The starting design is a 125-residue nanobody that sits against a bacterial BrnT family toxin, with its CDR2 and CDR3 loops laid over the toxin's strands and their adjoining loops.

Toxin sequence: MKIECNPAKDKINQKKHGISLAAAAGMDWSRATIIQDERYDYGEDRYWVVDYIDNGKRLYILACTMQGQIIRAISLRKANKREVKRYGKQD

Starting nanobody: QVQLVESGGGSVQAGGSLRLSCAASGSLSSSYSVGWFRQAPGKEREGVAALLIRSGFTYYADSVKGRFTVSLDNAKNTVYLQMNSLKPEDTALYYCAAQDLNKFQFGDPDDYDYWGQGTQVTVSA

The two are predicted to dock like this:
Amino acid sequence: MKIECNPAKDKINQKKHGISLAAAAGMDWSRATIIQDERYDYGEDRYWVVDYIDNGKRLYILACTMQGQIIRAISLRKANKREVKRYGKQD
Amino acid sequence: QVQLVESGGGSVQAGGSLRLSCAASGSLSSSYSVGWFRQAPGKEREGVAALLIRSGFTYYADSVKGRFTVSLDNAKNTVYLQMNSLKPEDTALYYCAAQDLNKFQFGDPDDYDYWGQGTQVTVSA
Repeated sequence: MKIECNPAKDKINQKKHGISLAAAAGMDWSRATIIQDERYDYGEDRYWVVDYIDNGKRLYILACTMQGQIIRAISLRKANKREVKRYGKQD
Repeated sequence: QVQLVESGGGSVQAGGSLRLSCAASGSLSSSYSVGWFRQAPGKEREGVAALLIRSGFTYYADSVKGRFTVSLDNAKNTVYLQMNSLKPEDTALYYCAAQDLNKFQFGDPDDYDYWGQGTQVTVSA
């Protein structure tokens, strides 16, 4: 499994959200919640991946595509309070 | 709506290979994910690998990365688990499972609604 990102999108994400798209590599894919985004016809399959990063306490939302063994990161941001309540740890 | 039957289990020596099959009756629509799970004696069922049919994306647990490969043969409506470089700790009852949820965790058996009966894999030292 490999995280790929567009460098231009990574710069935008860092400016807008204060975090690099590369940080998504710190998610634990065994426990991450996968949500298929079917709200629009994007011309590709899009997903939200919800998890903590590097055993931290802050929940993040990754928007990405998933193909083969490649995850292409689109955006990465902190979860808001509503998202933390809905998707926080399941125990 | 989907019935799953595993086959291909057996006994091998460490370092050996086996290929498990998960034959599906009925149509596996693009909305389905197929997961492989295993349960060793005295342990809980754990996720091993999964395939998102729509995208071809594959997930592997850390314990099997680089050794196991999931694939799909659409013509036979069958998902395979190729297991290479087998170790004694891979000994378990192996299950295939399917789900069509739009929200899930790859390794959570509670997210899968359709299950096969299991096929035994035994790896001797």

All structures and binding outcomes here come from computation, not experiment. Numbering is sequential along each chain rather than by an antibody scheme, and mutations are always in the nanobody.

In CDR2, Leu52 rests on toxin Tyr47, Arg54 forms a salt bridge with toxin Asp45, and Phe57 lies against toxin Met1, Met66, Gln67, Gln69 and Ile71. In CDR3, Asn102 and Phe104 make main-chain hydrogen bonds with toxin Gln36 and Ile34, respectively. Each variant is built from and compared with the reference, the best design so far.

The first variant combines p.Gly56Ser and p.Phe57Leu, and it is expected to be a much weaker binder. Gly56 only grazes toxin Gly68, whereas Phe57 covers a broad, partly hydrophobic patch. Leucine may be too small to replace that ring, but the variant cannot be placed reliably, so its contacts are unknown.

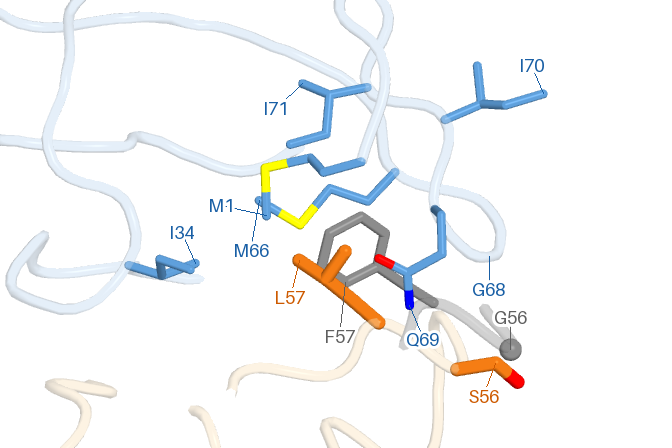
The p.Phe57Leu and p.Gly56Ser sites near toxin Met1, Met66 and Gly68, with old side chains gray, new ones orange and toxin residues blue. Dashes in these pictures mark polar contacts in a single prediction; the description keeps to bonds found in a majority of the models.

Pairing p.Leu52Ile with p.Phe57Pro also gives a much weaker predicted binder, with no trustworthy binding position. Proline removes the aromatic ring and constrains the backbone, while isoleucine changes the branching beside toxin Tyr47. Either could disturb CDR2.

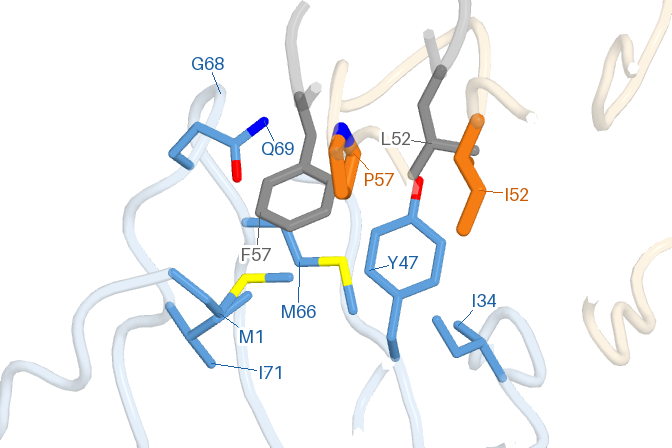
Mutations p.Phe57Pro and p.Leu52Ile beside toxin Tyr47, Met66 and Ile71.

With p.Leu52Ser and p.Phe57Asn, the nanobody is again expected to bind far more weakly. Its placement is uncertain, but smaller, polar side chains would plausibly cover toxin Tyr47, Met66 and Ile71 poorly.

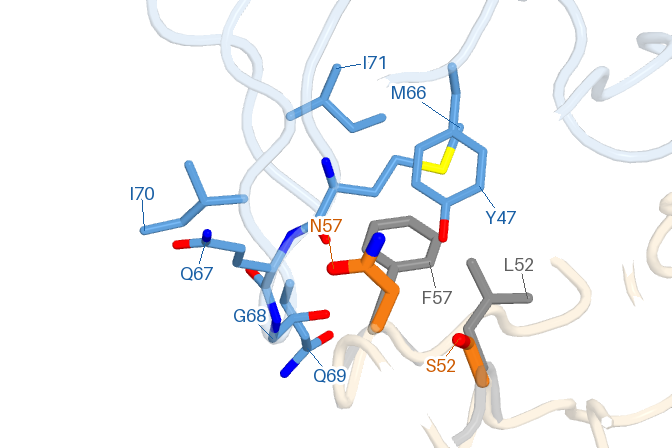
The p.Phe57Asn and p.Leu52Ser variant, overlaid on the reference pose near toxin Tyr47, Met66 and Ile71.

Together, p.Arg54Lys, p.Gly56Glu and p.Asn102Ala leave predicted binding about the same. Lysine keeps the salt bridge to toxin Asp45, and Glu56 hardly meets the target. Ala102 retains the bond to toxin Gln36, as a main-chain bond needs no particular side chain. Ser55 adds a hydrogen bond to toxin Gln67, but the starting design remains the reference.

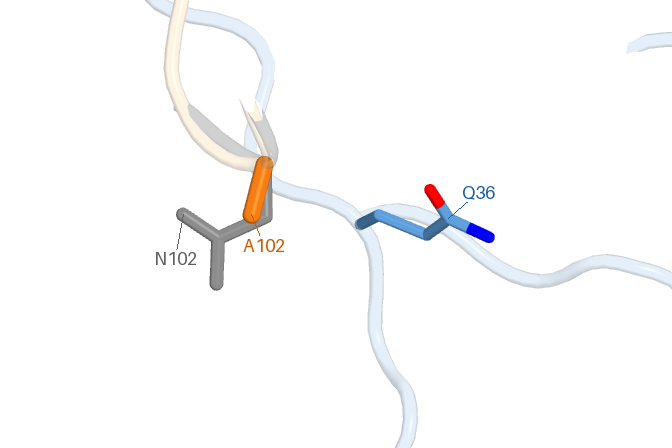
Mutation p.Asn102Ala opposite toxin Gln36.

A variant carrying p.Lys103Glu and p.Gln105Arg is expected to be a stronger binder. Glu103 keeps lysine's contacts with toxin Thr33, Ile35 and Tyr87 and adds a salt bridge to toxin Arg86. Arg105 gives up glutamine's hydrogen bond to the toxin's Arg31 backbone and lies along toxin Arg31, Ala32 and Thr33, although near the toxin's like-charged Lys89. The charge reversal at 103 is an attractive explanation, but the mutations are not tested apart. Both enter the reference.

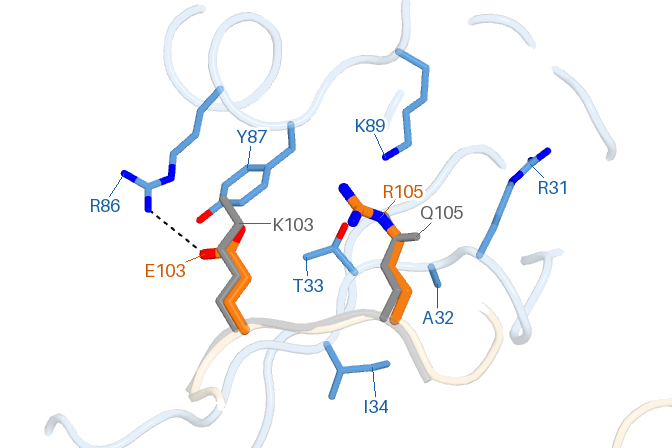
Mutations p.Lys103Glu and p.Gln105Arg with toxin Arg31, Thr33, Arg86 and Lys89.

Adding p.Ser55Glu, p.Asn102Lys and p.Asp110Ala yields a stronger predicted binder. Ser55 bonds to the backbone of toxin Met66; the longer Glu55 instead hydrogen-bonds to toxin Tyr47 and leans on both residues. Lys102 keeps its main-chain bond and reaches toxin Glu38 to form a salt bridge. These gains may outweigh Glu55's closeness to the toxin's negative Asp45 and some lost packing by Arg54 and Phe57. Position 110 has no persistent contact before or after. All three mutations are carried forward.

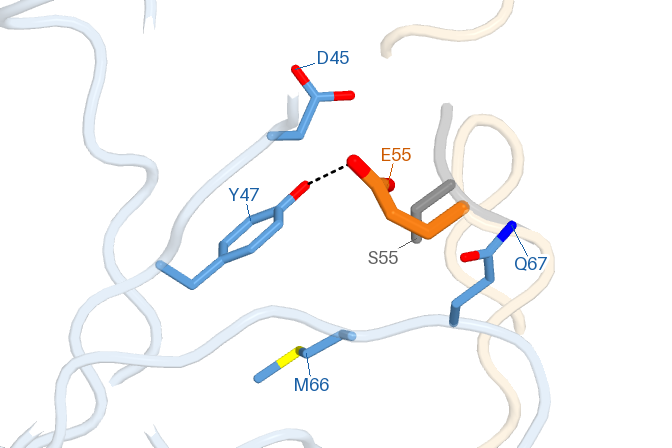
Mutation p.Ser55Glu among toxin Asp45, Tyr47, Met66 and Gln67.

The combination of p.Leu52Phe and p.Gly107Phe is expected to make a weaker binder. Phe52 reaches toxin Met66 as well as Tyr47, while Phe107 trades glycine's main-chain bond with toxin Ser30 for packing against it. Tyr59 gains contacts too. A fuller interface need not be a better one, and this pair alone does not reveal which mutation is costly.

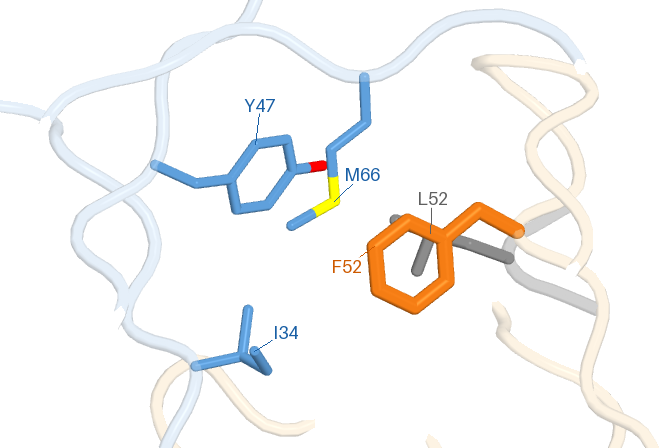
Mutation p.Leu52Phe facing toxin Ile34, Tyr47 and Met66.

When p.Leu52Phe comes with p.Arg54Lys and p.Gly56Arg, the prediction is a much weaker binder. Lys54 preserves the salt bridge to toxin Asp45, and Arg56 keeps the main-chain bond that Gly56 now makes with toxin Gly68. Position 52, however, shifts from toxin Tyr47 to Met66, and Arg105 loses toxin Arg31. The larger ring may be altering how the loops sit.

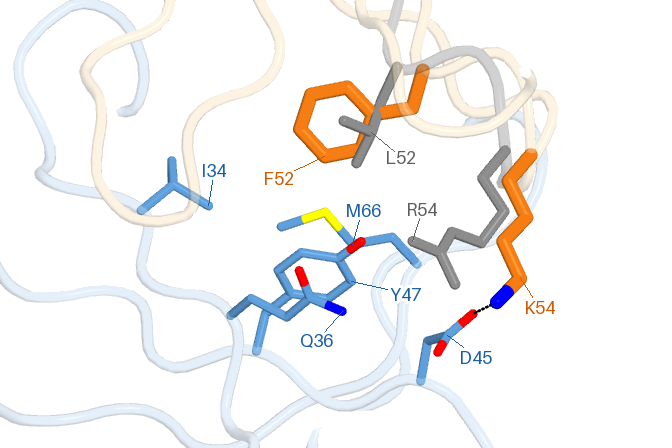
Mutations p.Leu52Phe and p.Arg54Lys near toxin Asp45, Tyr47 and Met66.

Introducing p.Tyr32Leu and p.Gly56Arg makes little difference to expected binding. Leu32, in CDR1, brushes toxin Gln36 and Tyr47, where tyrosine has no lasting contact. Main-chain bonds from positions 56 and 107 disappear, while Leu52 and Glu55 gain packing, so the changes may offset each other.

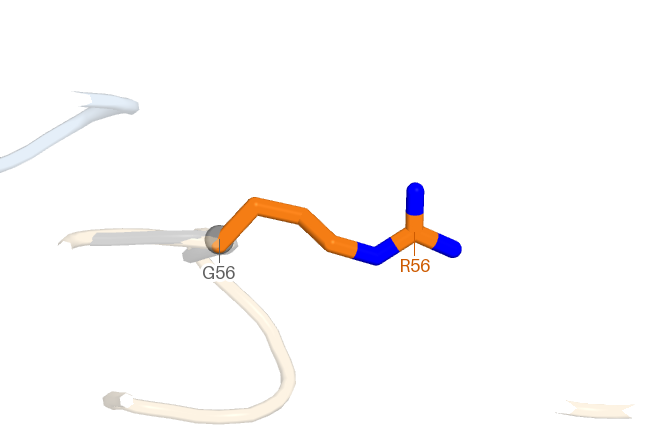
Mutation p.Gly56Arg, with no toxin residue close enough to draw.

The variant with p.Gly56Phe and p.Phe106Tyr is expected to be a far weaker binder. Phe56 loses the main-chain bond to toxin Gly68 and offers only glancing contact in return. Tyr106 still rests on toxin Ile34, but brings a hydroxyl to a hydrophobic contact. Bulk at 56, polarity at 106 or both could be responsible.

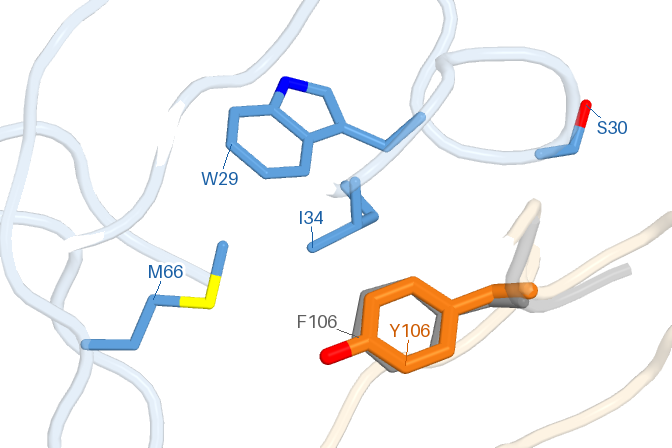
Mutation p.Phe106Tyr alongside toxin Trp29, Ser30, Ile34 and Met66.

Combining p.Ser31Asn with p.Leu52Phe produces a much weaker predicted binder. Nanobody position 31 makes no regular contact in either form. Phe52 adds toxin Met66 to its Tyr47 contact, but Gly56 loses its bond to toxin Gly68. Phe52 is now common to three weaker predictions, which suggests, without proving, that it is hard to accommodate.

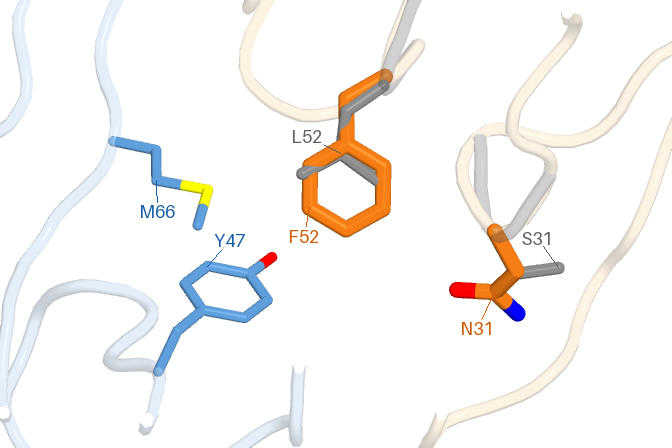
Mutations p.Leu52Phe and p.Ser31Asn, shown with toxin Tyr47 and Met66.

For p.Leu52Phe, p.Phe106Leu and p.Gly107Phe together, expected binding is roughly unchanged. Phe52 now touches toxin Ile34 besides Tyr47 and Met66, Leu106 stays on toxin Ile34, and Phe107 lies against toxin Ser30. Gly56 and Thr58 lose their bonds to toxin Gly68, while nanobody residues 57 to 59 find new contacts. Perhaps the smaller residue at 106 makes room for Phe52, in which case the cost of that ring depends on its neighbors.

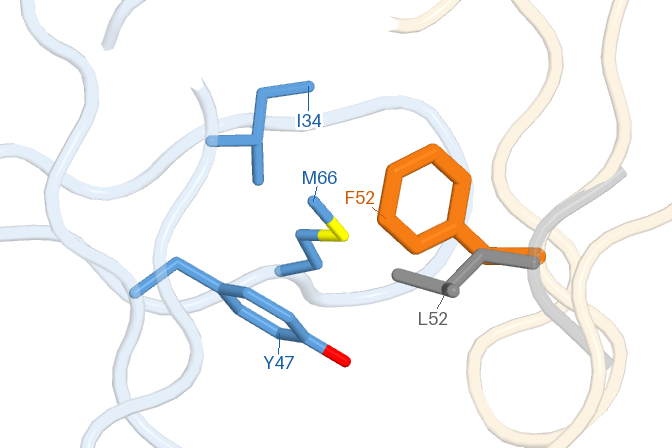
Mutation p.Leu52Phe amid toxin Ile34, Tyr47 and Met66.

A nanobody bearing p.Gly56Tyr, p.Phe57Leu and p.Arg105Tyr is expected to be a much weaker binder. No dependable complex emerges, so the fate of the contacts with toxin Gly68 and Arg31 is unknown. The result resembles the earlier replacements of Phe57, although either new tyrosine could contribute.

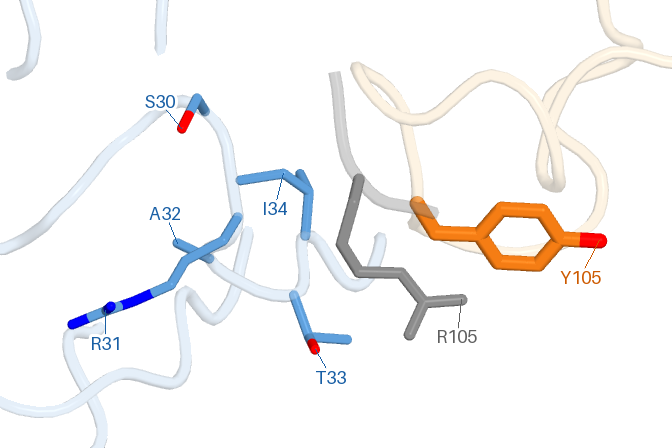
Mutation p.Arg105Tyr near toxin Arg31, Ala32 and Thr33, with the variant overlaid on the reference pose.

With p.Ser31Asn and p.Gly56Arg, the predicted binder is about as strong as the reference. Asn31, like serine, does not steadily engage the toxin, and Arg56 keeps the main-chain bond to toxin Gly68. Glycine is therefore not essential at 56. The tolerance of Asn31 also points toward Phe52 as the difficulty in their earlier pairing.

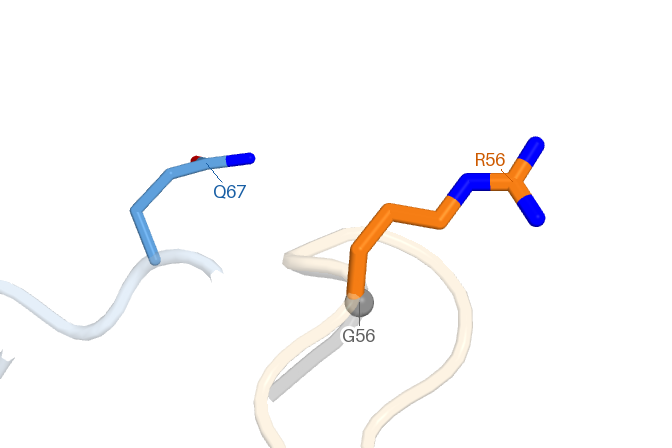
Mutation p.Gly56Arg next to toxin Gln67.

The set p.Arg54Tyr, p.Phe57Thr and p.Lys102His is expected to weaken binding greatly. Tyrosine and a mostly neutral histidine are poor substitutes for the positive charges that pair with toxin Asp45 and Glu38, and threonine offers much less surface than Phe57. These remain chemical inferences, because the variant has no reliable modelled position.

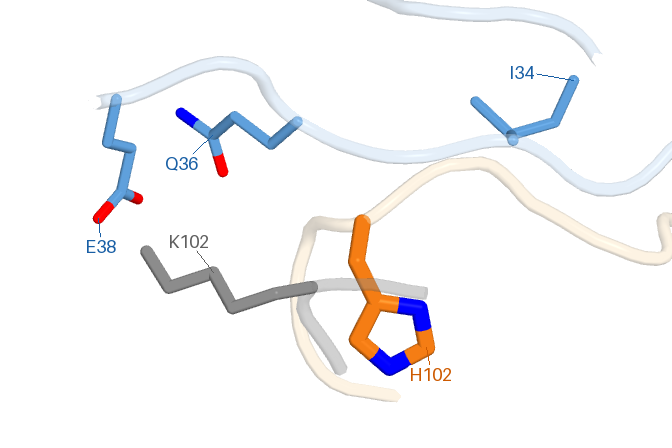
Mutation p.Lys102His near toxin Ile34, Gln36 and Glu38, with the variant superimposed on the reference pose.

From p.Phe57Met and p.Arg105Tyr comes another far weaker predicted binder, again without a credible placement. Methionine is hydrophobic but flexible, so the patch around toxin Met66 and Ile71 may need the flat shape of a ring. Removing the arginine that lies against toxin Arg31 could also matter.

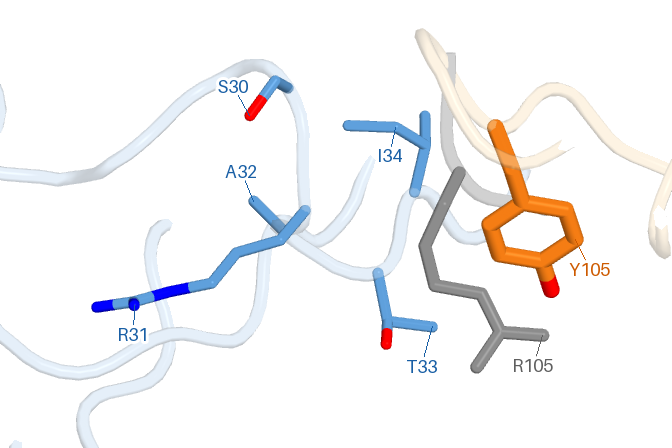
Mutation p.Arg105Tyr beside toxin Ser30 through Ile34, with the variant placed in the reference pose.

The pair p.Gly107Phe and p.Asp113Gln is expected to give a stronger binder. Phe107 exchanges a main-chain bond for packing against toxin Ser30. Phe57 regains toxin Gln67, and Tyr59 adds contact with toxin Met1 and a hydrogen bond to the toxin's Ser30 backbone. Position 113 loses a negative charge but has no stable contact either way. Similar Phe107 and Tyr59 contacts appear in the weaker prediction for Phe52 with Phe107, so keeping Leu52 or adding Gln113 may make the difference. Both mutations join the reference.

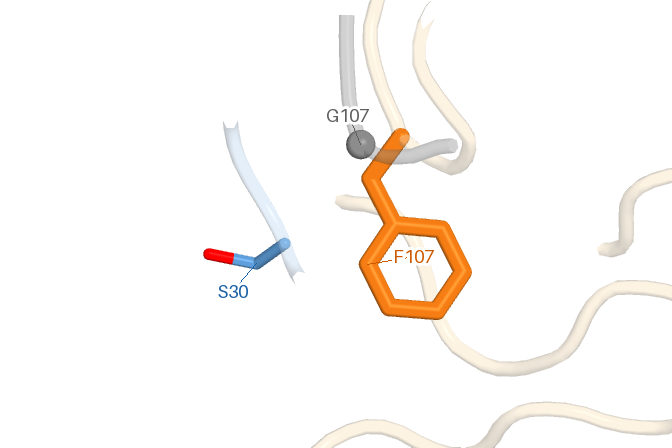
Mutation p.Gly107Phe beside toxin Ser30.

On this background, p.Arg54Lys and p.Gly56Arg leave expected binding essentially level. The salt bridge to toxin Asp45 and the main-chain bond to toxin Gly68 both survive, and extra contacts from Glu55 bring no evident benefit. Position 54 seems to accept either positive side chain.

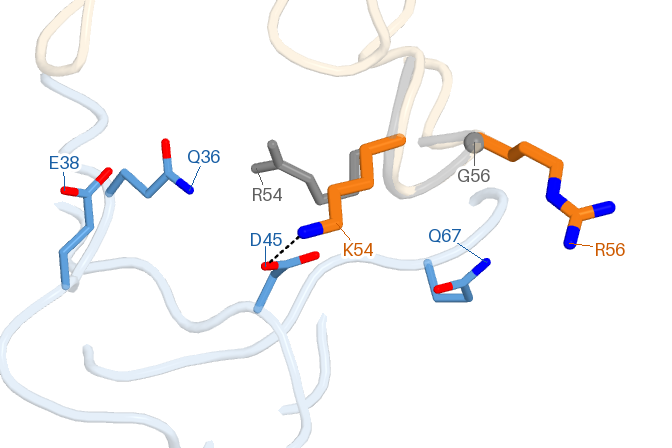
Mutations p.Arg54Lys and p.Gly56Arg with toxin Gln36, Glu38, Asp45 and Gln67.

A variant with p.Phe104Leu and p.Phe106Met is expected to be a weaker binder. Leu104 keeps the main-chain bond to toxin Ile34 but no longer packs against it, while Met106 touches toxin Trp29 as well as Ile34. CDR2 contacts also rearrange, with Phe57 leaving toxin Met66 and Gln67 and gaining toxin Trp29. One or both CDR3 rings may therefore help to position the neighboring loop.

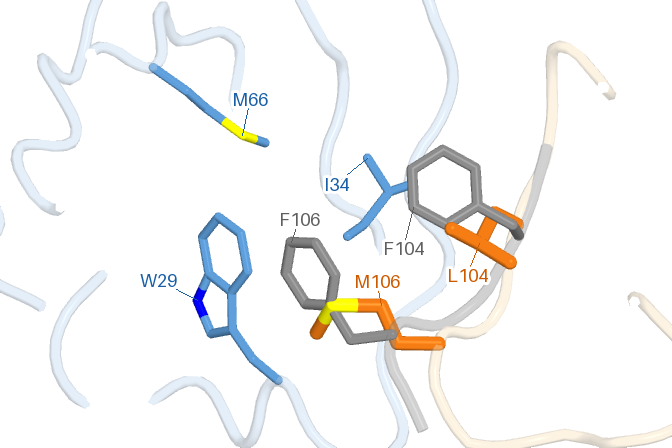
Mutations p.Phe106Met and p.Phe104Leu around toxin Trp29, Ile34 and Met66.

The best design overall carries p.Ser55Glu, p.Asn102Lys, p.Lys103Glu, p.Gln105Arg, p.Gly107Phe, p.Asp110Ala and p.Asp113Gln. It is expected to be a much stronger binder than the starting nanobody, and its interface is modelled with confidence.

Final nanobody: QVQLVESGGGSVQAGGSLRLSCAASGSLSSSYSVGWFRQAPGKEREGVAALLIREGFTYYADSVKGRFTVSLDNAKNTVYLQMNSLKPEDTALYYCAAQDLKEFRFFDPADYQYWGQGTQVTVSA

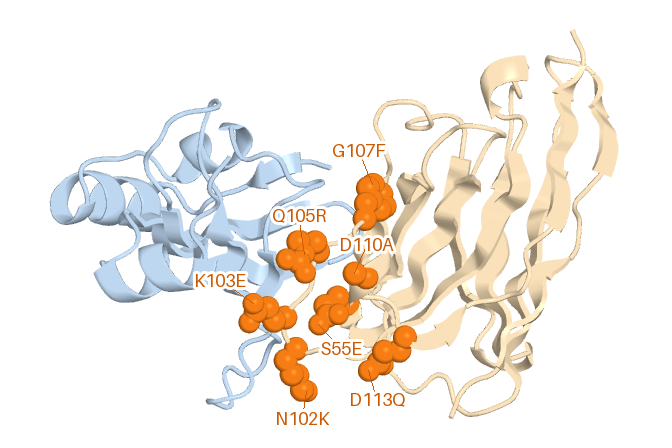
The whole final complex, with the toxin pale blue, the nanobody pale orange and side chains that differ from the start as orange spheres.

Against this toxin, the predictions favor an aromatic center bordered by matched charges. Phe57 covers the patch formed by toxin Met1, Met66 and Ile71, Phe104 and Phe106 cover toxin Ile34, and Tyr59 and Phe107 gather at toxin Ser30. Main-chain bonds tie positions 102 and 104 to a toxin strand, and positions 56 and 58 to toxin Gly68. Around these, the favored design places arginine or lysine at 54 for toxin Asp45, lysine at 102 for toxin Glu38, glutamate at 103 for toxin Arg86, a hydrogen-bonding glutamate at 55 for toxin Tyr47, and arginine at 105 along toxin Arg31. Because the mutations come in groups, the support is firmer for these combinations than for any single choice.

The predictions argue most consistently against replacing Phe57, since every variant lacking it loses a reliable binding position. They also disfavor phenylalanine at 52 while Phe106 is present, an aromatic residue at 56 combined with tyrosine at 106, and removing the rings at 104 and 106 together.